The target is a DUF465 domain-containing protein from Gammaproteobacteria.

Target sequence: MRKHNKNLKADFNTSRSDLLRDKLLREISDYERQLAELKLNGNQVNFTMIQTYKELINARQAMLRRLPVHY

Starting nanobody, numbered sequentially along the chain: DVQLVESGGGLVQPGGSLRLSCAASGFTFSDYAMGWFRQAPGKEREFIGAIGPILGFTYYADSEQGRFTISRDNSKNTLYLQMNSLRPEDTAVYYCAKAKELGAIYDGDDGYDYWGQGTLVTVSS

A model of the two together, with the target as the first chain:
Amino acid sequence: MRKHNKNLKADFNTSRSDLLRDKLLREISDYERQLAELKLNGNQVNFTMIQTYKELINARQAMLRRLPVHY
Amino acid sequence: DVQLVESGGGLVQPGGSLRLSCAASGFTFSDYAMGWFRQAPGKEREFIGAIGPILGFTYYADSEQGRFTISRDNSKNTLYLQMNSLRPEDTAVYYCAKAKELGAIYDGDDGYDYWGQGTLVTVSS
Repeated sequence: MRKHNKNLKADFNTSRSDLLRDKLLREISDYERQLAELKLNGNQVNFTMIQTYKELINARQAMLRRLPVHY
Repeated sequence: DVQLVESGGGLVQPGGSLRLSCAASGFTFSDYAMGWFRQAPGKEREFIGAIGPILGFTYYADSEQGRFTISRDNSKNTLYLQMNSLRPEDTAVYYCAKAKELGAIYDGDDGYDYWGQGTLVTVSS
């Protein structure tokens, strides 16, 4: 989550793209967390799982690249 | 005890390159995301980017323009920041930080619980 002091004028610059960006980053972070938890619990993280999670991340990265960053 | 020690800072001319290192100890480095931040004189601390522990996903701040690359070597418990095409506005103290939660990646400093003391990078002609 981004931290900063906001005033009323700065709130107009918060956009749907910022919210979607935060959501996509959270989803990607969740994938890393799931794999780390499996590893910590003694489970193997095999090649197929890694490739599946990389595909999910790649899709989300593509969406992130298409979001506007400046007006 | 968690310790993060940055190194590799120094004086460099505009257009130059520098690689920062962050030596980590006191926790299972390979289980946690790591982040790089910087603080220029008179400014708030600014997120640069982060890297995940398992898949190596890298995430960079919107203001990052492809000049910096984050990497990690889990066998050496070391995080890196490669900085290219350096400019005077990159002058800052650079910090590495450990994410609070297992595996989780954060783009704000409230997601990080341990910080290094920083290494100074000065870009000047």

Every structure and outcome here is computed rather than measured.

What happens when the binder takes two mutations, Ile54 to His in CDR2 and Leu102 to Glu in CDR3? The design ranks worse than its parent, the starting sequence, and is set aside. Ile54 rests on the target's Leu35 and Ala36, and Leu102 on its Ala36 and Glu37. The variant cannot be placed reliably, but polar side chains may suit this largely nonpolar patch poorly.

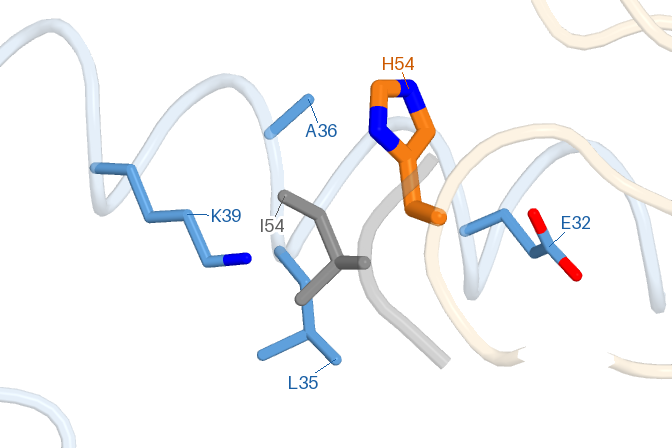
Ile54 to His beside target Glu32, Leu35 and Ala36, with the old side chain gray, the new one orange and target residues blue. Each close-up shows one of several predicted models, with close polar atoms joined by dashes; the text follows the consensus of the predictions, so the two can differ.

How about Leu55 to Thr in CDR2, with Asp110 to Ser in CDR3? Predicted binding is improved, and this design becomes the parent. Thr55 gives up leucine's packing against target Leu35, Ile50 and Tyr53, keeps Glu32 and Ile57, and reaches Lys54. It retains the backbone hydrogen bond to Glu32 and adds another through its hydroxyl, although binder Gly56 loses its own. Position 110 hardly meets the target either way, so threonine is the likelier cause.

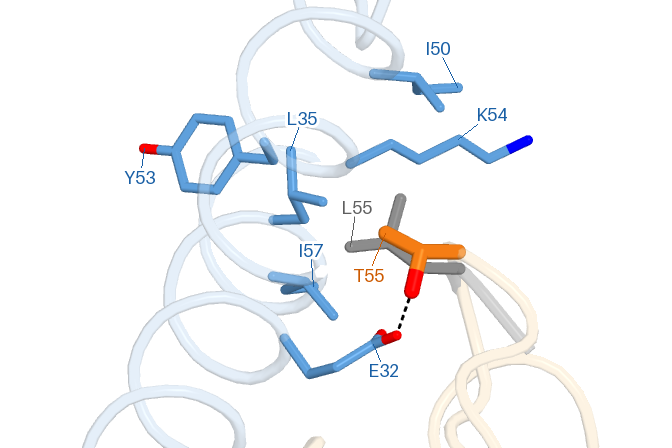
Leu55 to Thr among target Glu32, Leu35, Lys54 and Ile57.

What follows from Phe57 to Leu and Tyr59 to Ala, both in CDR2? Predicted affinity decreases sharply. In the parent, Phe57 lies against target Ile28, Ile57 and Gln61, while Tyr59 covers target Leu25 and Leu64. No dependable pose emerges, though alanine is probably too short to cover those leucines.

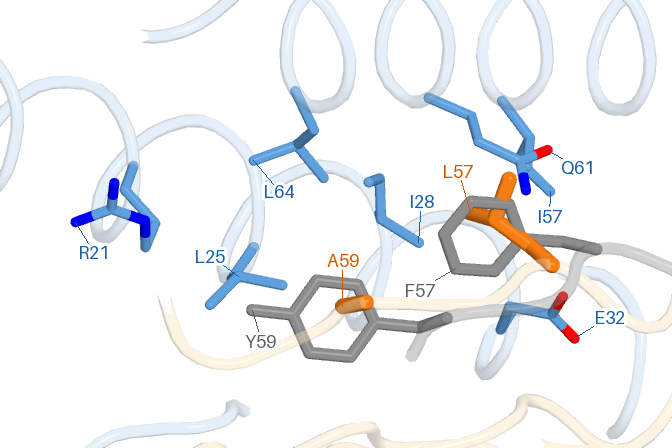
Phe57 to Leu and Tyr59 to Ala, with target Leu25, Ile28, Ile57 and Leu64.

And if CDR2 receives Gly52 to Ile and Pro53 to Leu? The design ranks far worse. Gly52 only grazes target Glu32, and Pro53 packs against it. The new contacts are uncertain, but replacing glycine and proline, both unusual in their backbone preferences, could reshape the loop.

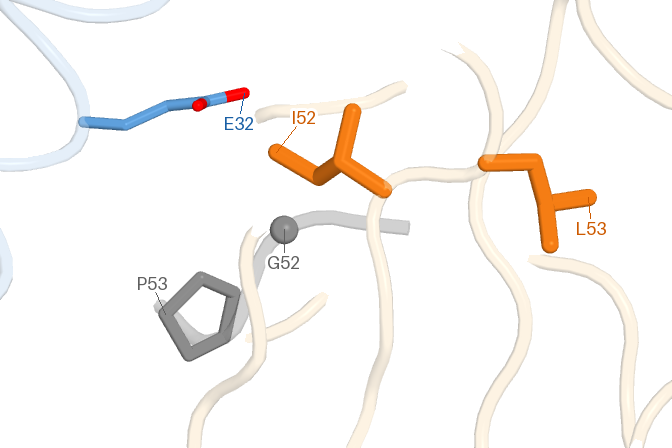
Gly52 to Ile and Pro53 to Leu next to target Glu32.

How does Ile54 to Ser fare alongside Gly103 to Leu in CDR3? The pair is predicted to be very harmful, and the model settles on no clear complex. Serine would offer target Leu35 and Ala36 less nonpolar surface than isoleucine does. Leucine may not fit where Gly103 skims target Ser29, Glu32, Arg33 and Ala36.

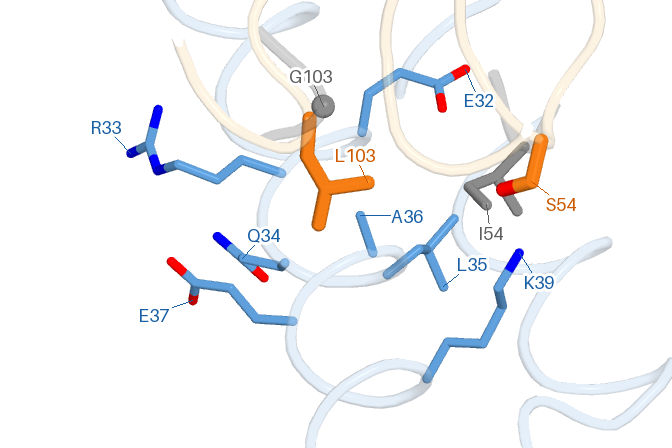
Ile54 to Ser and Gly103 to Leu, laid onto the parent's pose near target Glu32, Arg33, Leu35 and Ala36.

What do Ile54 to Leu and Thr55 to Arg do together? Predicted binding is greatly reduced. Arginine might in principle pair with target Glu32, but it removes the hydroxyl bonded there and brings a positive charge near target Lys54. Leucine also changes the shape presented to target Leu35 and Ala36. Without a trustworthy pose, both explanations remain guesses.

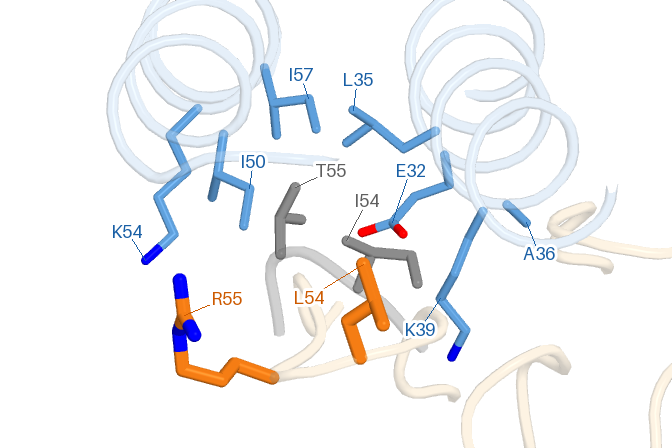
Ile54 to Leu and Thr55 to Arg, overlaid on the parent's pose by target Glu32, Leu35 and Lys54.

What of Ser30 to Arg in CDR1, with Thr55 to Phe? This design is predicted to bind worse. The parent's Ser30 hydrogen-bonds to target Lys39, which arginine could repel, and phenylalanine has no hydroxyl for target Glu32. Where the new side chains sit is unresolved.

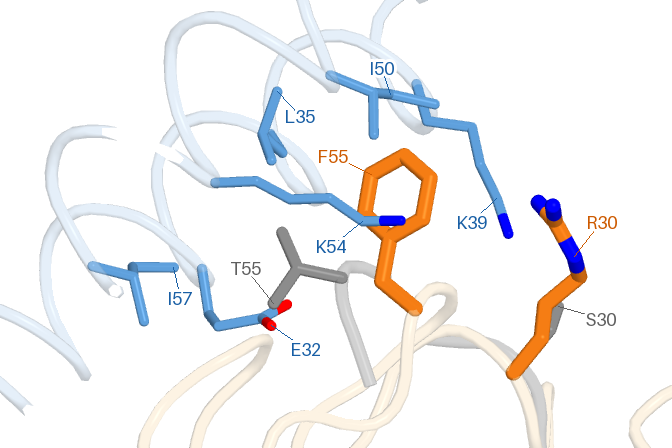
Ser30 to Arg and Thr55 to Phe in the parent's pose, with target Glu32 and Lys39.

Where does Thr55 to Leu, combined with Gly103 to Leu, rank? It ranks far worse, with no reliable placement on the target. The hydroxyl that bonds to target Glu32 is gone, and a bulky residue again replaces a glycine lying close to the helix. Either could be responsible.

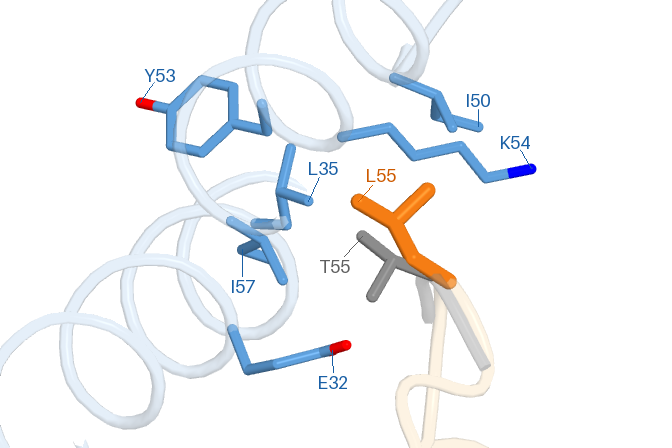
Thr55 to Leu, laid onto the parent's pose among target Glu32, Leu35, Ile50 and Tyr53.

What does Thr55 to Ser do alone? Predicted affinity decreases. Threonine both bonds to target Glu32 and packs against Glu32, Lys54 and Ile57. Serine keeps the hydroxyl but lacks the methyl group. Its pose is uncertain, yet the result suggests that threonine's branch matters, perhaps for packing or for aiming the hydroxyl.

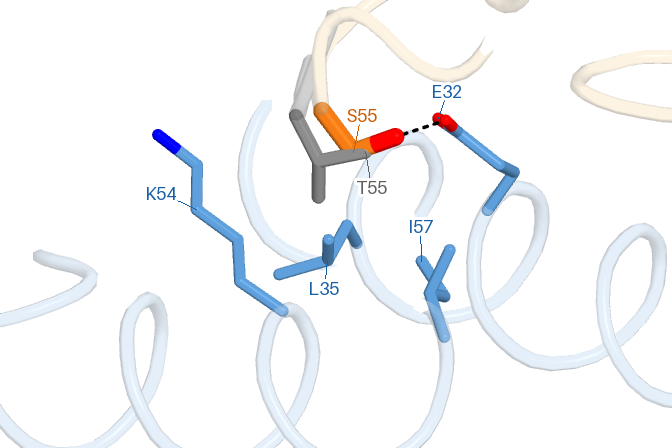
Thr55 to Ser beside target Glu32, Lys54 and Ile57.

How do Gly52 to Ile and Ile54 to Ser behave as a pair? They are predicted to be strongly harmful. No clear arrangement is modelled, but one mutation may crowd the loop near target Glu32 while the other thins its packing on target Leu35 and Ala36.

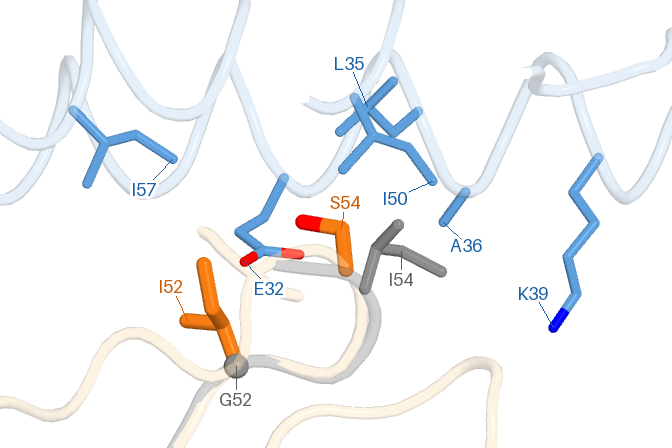
Gly52 to Ile and Ile54 to Ser, superimposed on the parent's pose by target Glu32, Leu35 and Ala36.

What comes of Phe57 to His, with Ile105 to Phe in CDR3? The design is predicted to bind much worse. Histidine is more polar than the ring it replaces against target Ile28 and Ile57. Ile105 makes a backbone hydrogen bond to target Ser29, which a larger side chain might disturb. The modelled complex is too uncertain to confirm either idea.

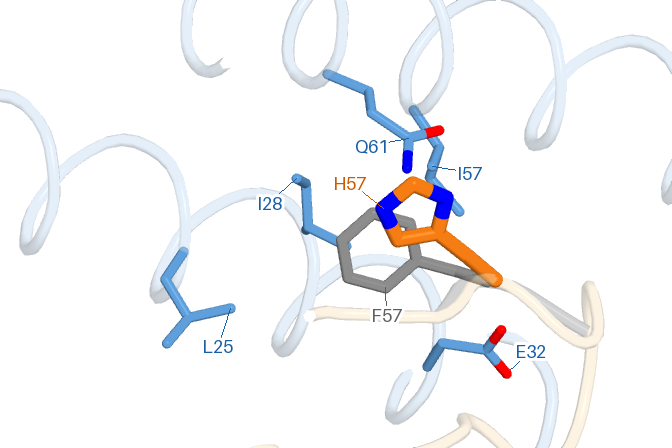
Phe57 to His in the parent's pose, near target Ile28, Ile57 and Gln61.

What about Gly56 to Lys in CDR2 and Leu102 to Pro in CDR3? The pair is predicted to be helpful, and both mutations join the parent. Lys56, like the glycine, only brushes target Glu32. Pro102 trades leucine's contacts with target Ala36 and Glu37 for Leu40. Binder Ile54 now reaches target Ile50, and binder Ile105 meets target Glu32. The loops may be seated more snugly, though neither mutation can take sole credit.

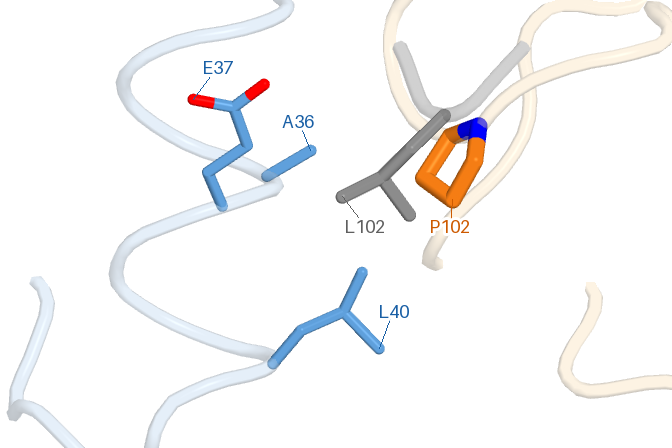
Leu102 to Pro with target Ala36, Glu37 and Leu40.

How does the new parent respond to Phe57 to Val? Predicted affinity increases greatly, and valine is carried forward. It touches the same target residues as phenylalanine, Ile28, Ile57 and Gln61, so the contacts alone do not explain the gain. A compact, branched side chain may simply fit better. Leucine and histidine here came with other mutations, so their own effects are unknown.

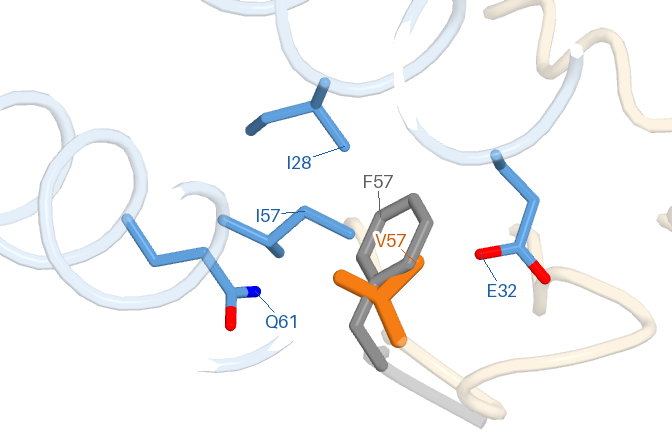
Phe57 to Val beside target Ile28, Ile57 and Gln61.

With valine in place, what does Thr55 to Leu do by itself? Predicted binding is sharply reduced. Leucine regains target Leu35, Ile50 and Tyr53, but loses Lys54, Ile57 and the hydroxyl's bond to Glu32. Binder Lys56 gains a backbone hydrogen bond to Glu32, yet binder Ile54 stops packing there, and binder Val57 and Thr58 both lose hold of target Gln61. Threonine thus appears to help position the whole loop.

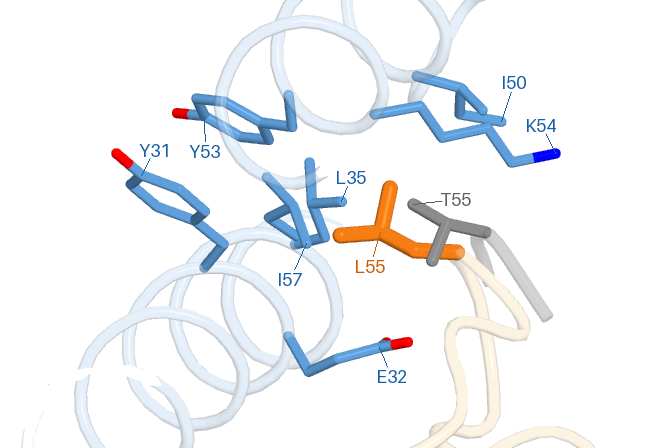
Thr55 to Leu among target Glu32, Leu35, Ile50, Tyr53 and Lys54.

What is the effect of Asp31 to Met in CDR1, with Gly103 to Arg? The design ranks far worse and yields no convincing pose. Methionine cannot keep aspartate's salt bridge to target Lys39, and arginine would bring bulk and like charge toward target Arg33.

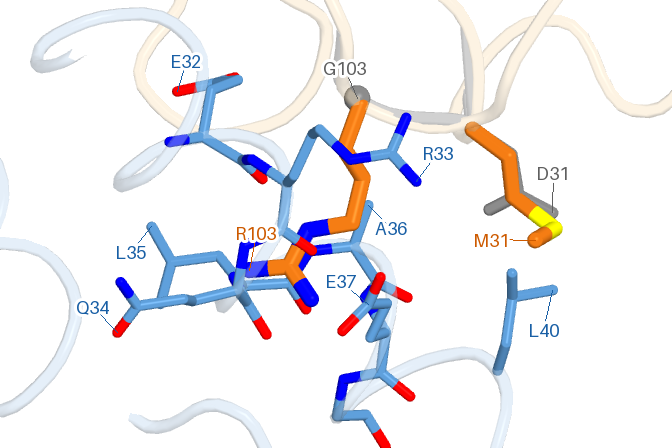
Asp31 to Met and Gly103 to Arg, laid onto the parent's pose near target Arg33, Ala36 and Glu37.

How do Pro53 to Ser and Ile54 to Ser turn out? Predicted affinity decreases steeply. The parent's Pro53 leans on target Glu32, and its Ile54 on target Glu32, Leu35, Ala36 and Ile50. The serines cannot be located with confidence, but they probably loosen the loop and shed that packing.

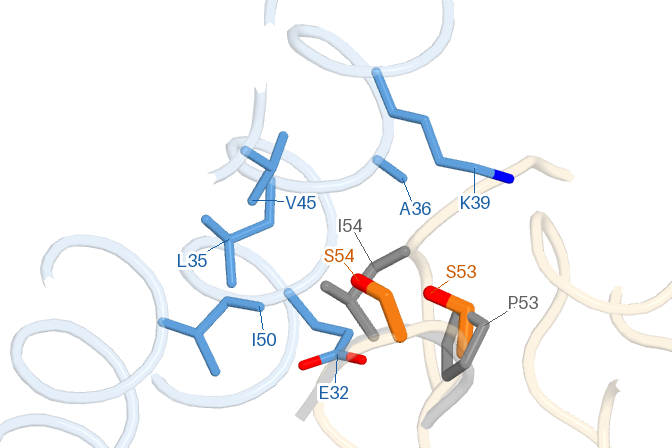
Pro53 to Ser and Ile54 to Ser, overlaid on the parent's pose with target Glu32, Leu35, Ala36 and Ile50.

The best design carries Leu55 to Thr, Gly56 to Lys, Phe57 to Val, Leu102 to Pro and Asp110 to Ser. It ranks far better than the start, and its interface is modelled with confidence.

Its sequence: DVQLVESGGGLVQPGGSLRLSCAASGFTFSDYAMGWFRQAPGKEREFIGAIGPITKVTYYADSEQGRFTISRDNSKNTLYLQMNSLRPEDTAVYYCAKAKEPGAIYDGDSGYDYWGQGTLVTVSS

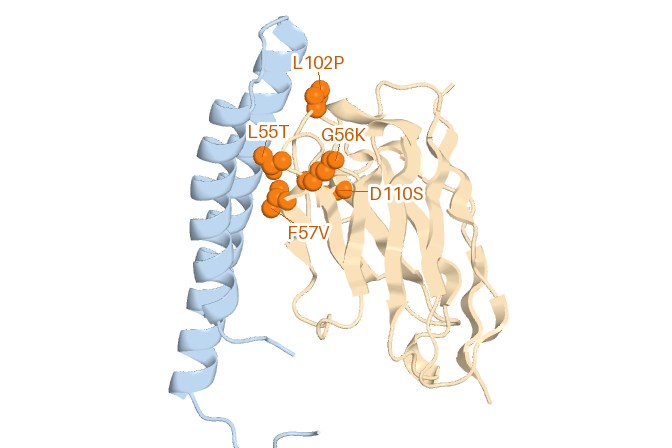
The final complex, with the target pale blue, the binder pale orange and side chains that differ from the start as orange spheres.

Against this target, the predictions favor a CDR2 fitted closely around target Glu32. In the binder, that means Gly52 and Pro53 in the loop, a nonpolar Ile54, and Thr55 with both its hydroxyl and its methyl group. Compact Val57 faces target Ile28 and Ile57, and aromatic Tyr59 covers target Leu25 and Leu64. The preferences at 55 and 57 rest on single mutations, while the others are inferred from pairs.

Around this core, the favored binder keeps polar Ser30 and acidic Asp31 for target Lys39, and framework Asp62 for a salt bridge to target Arg21. Its CDR3 sets Pro102 on target Leu40 and Ile105 on target Ser29 and Glu32. The predictions argue against bulk at the binder's Gly52 or Gly103, polar replacements for Ile54, and exchanging Thr55 for either a larger side chain or serine.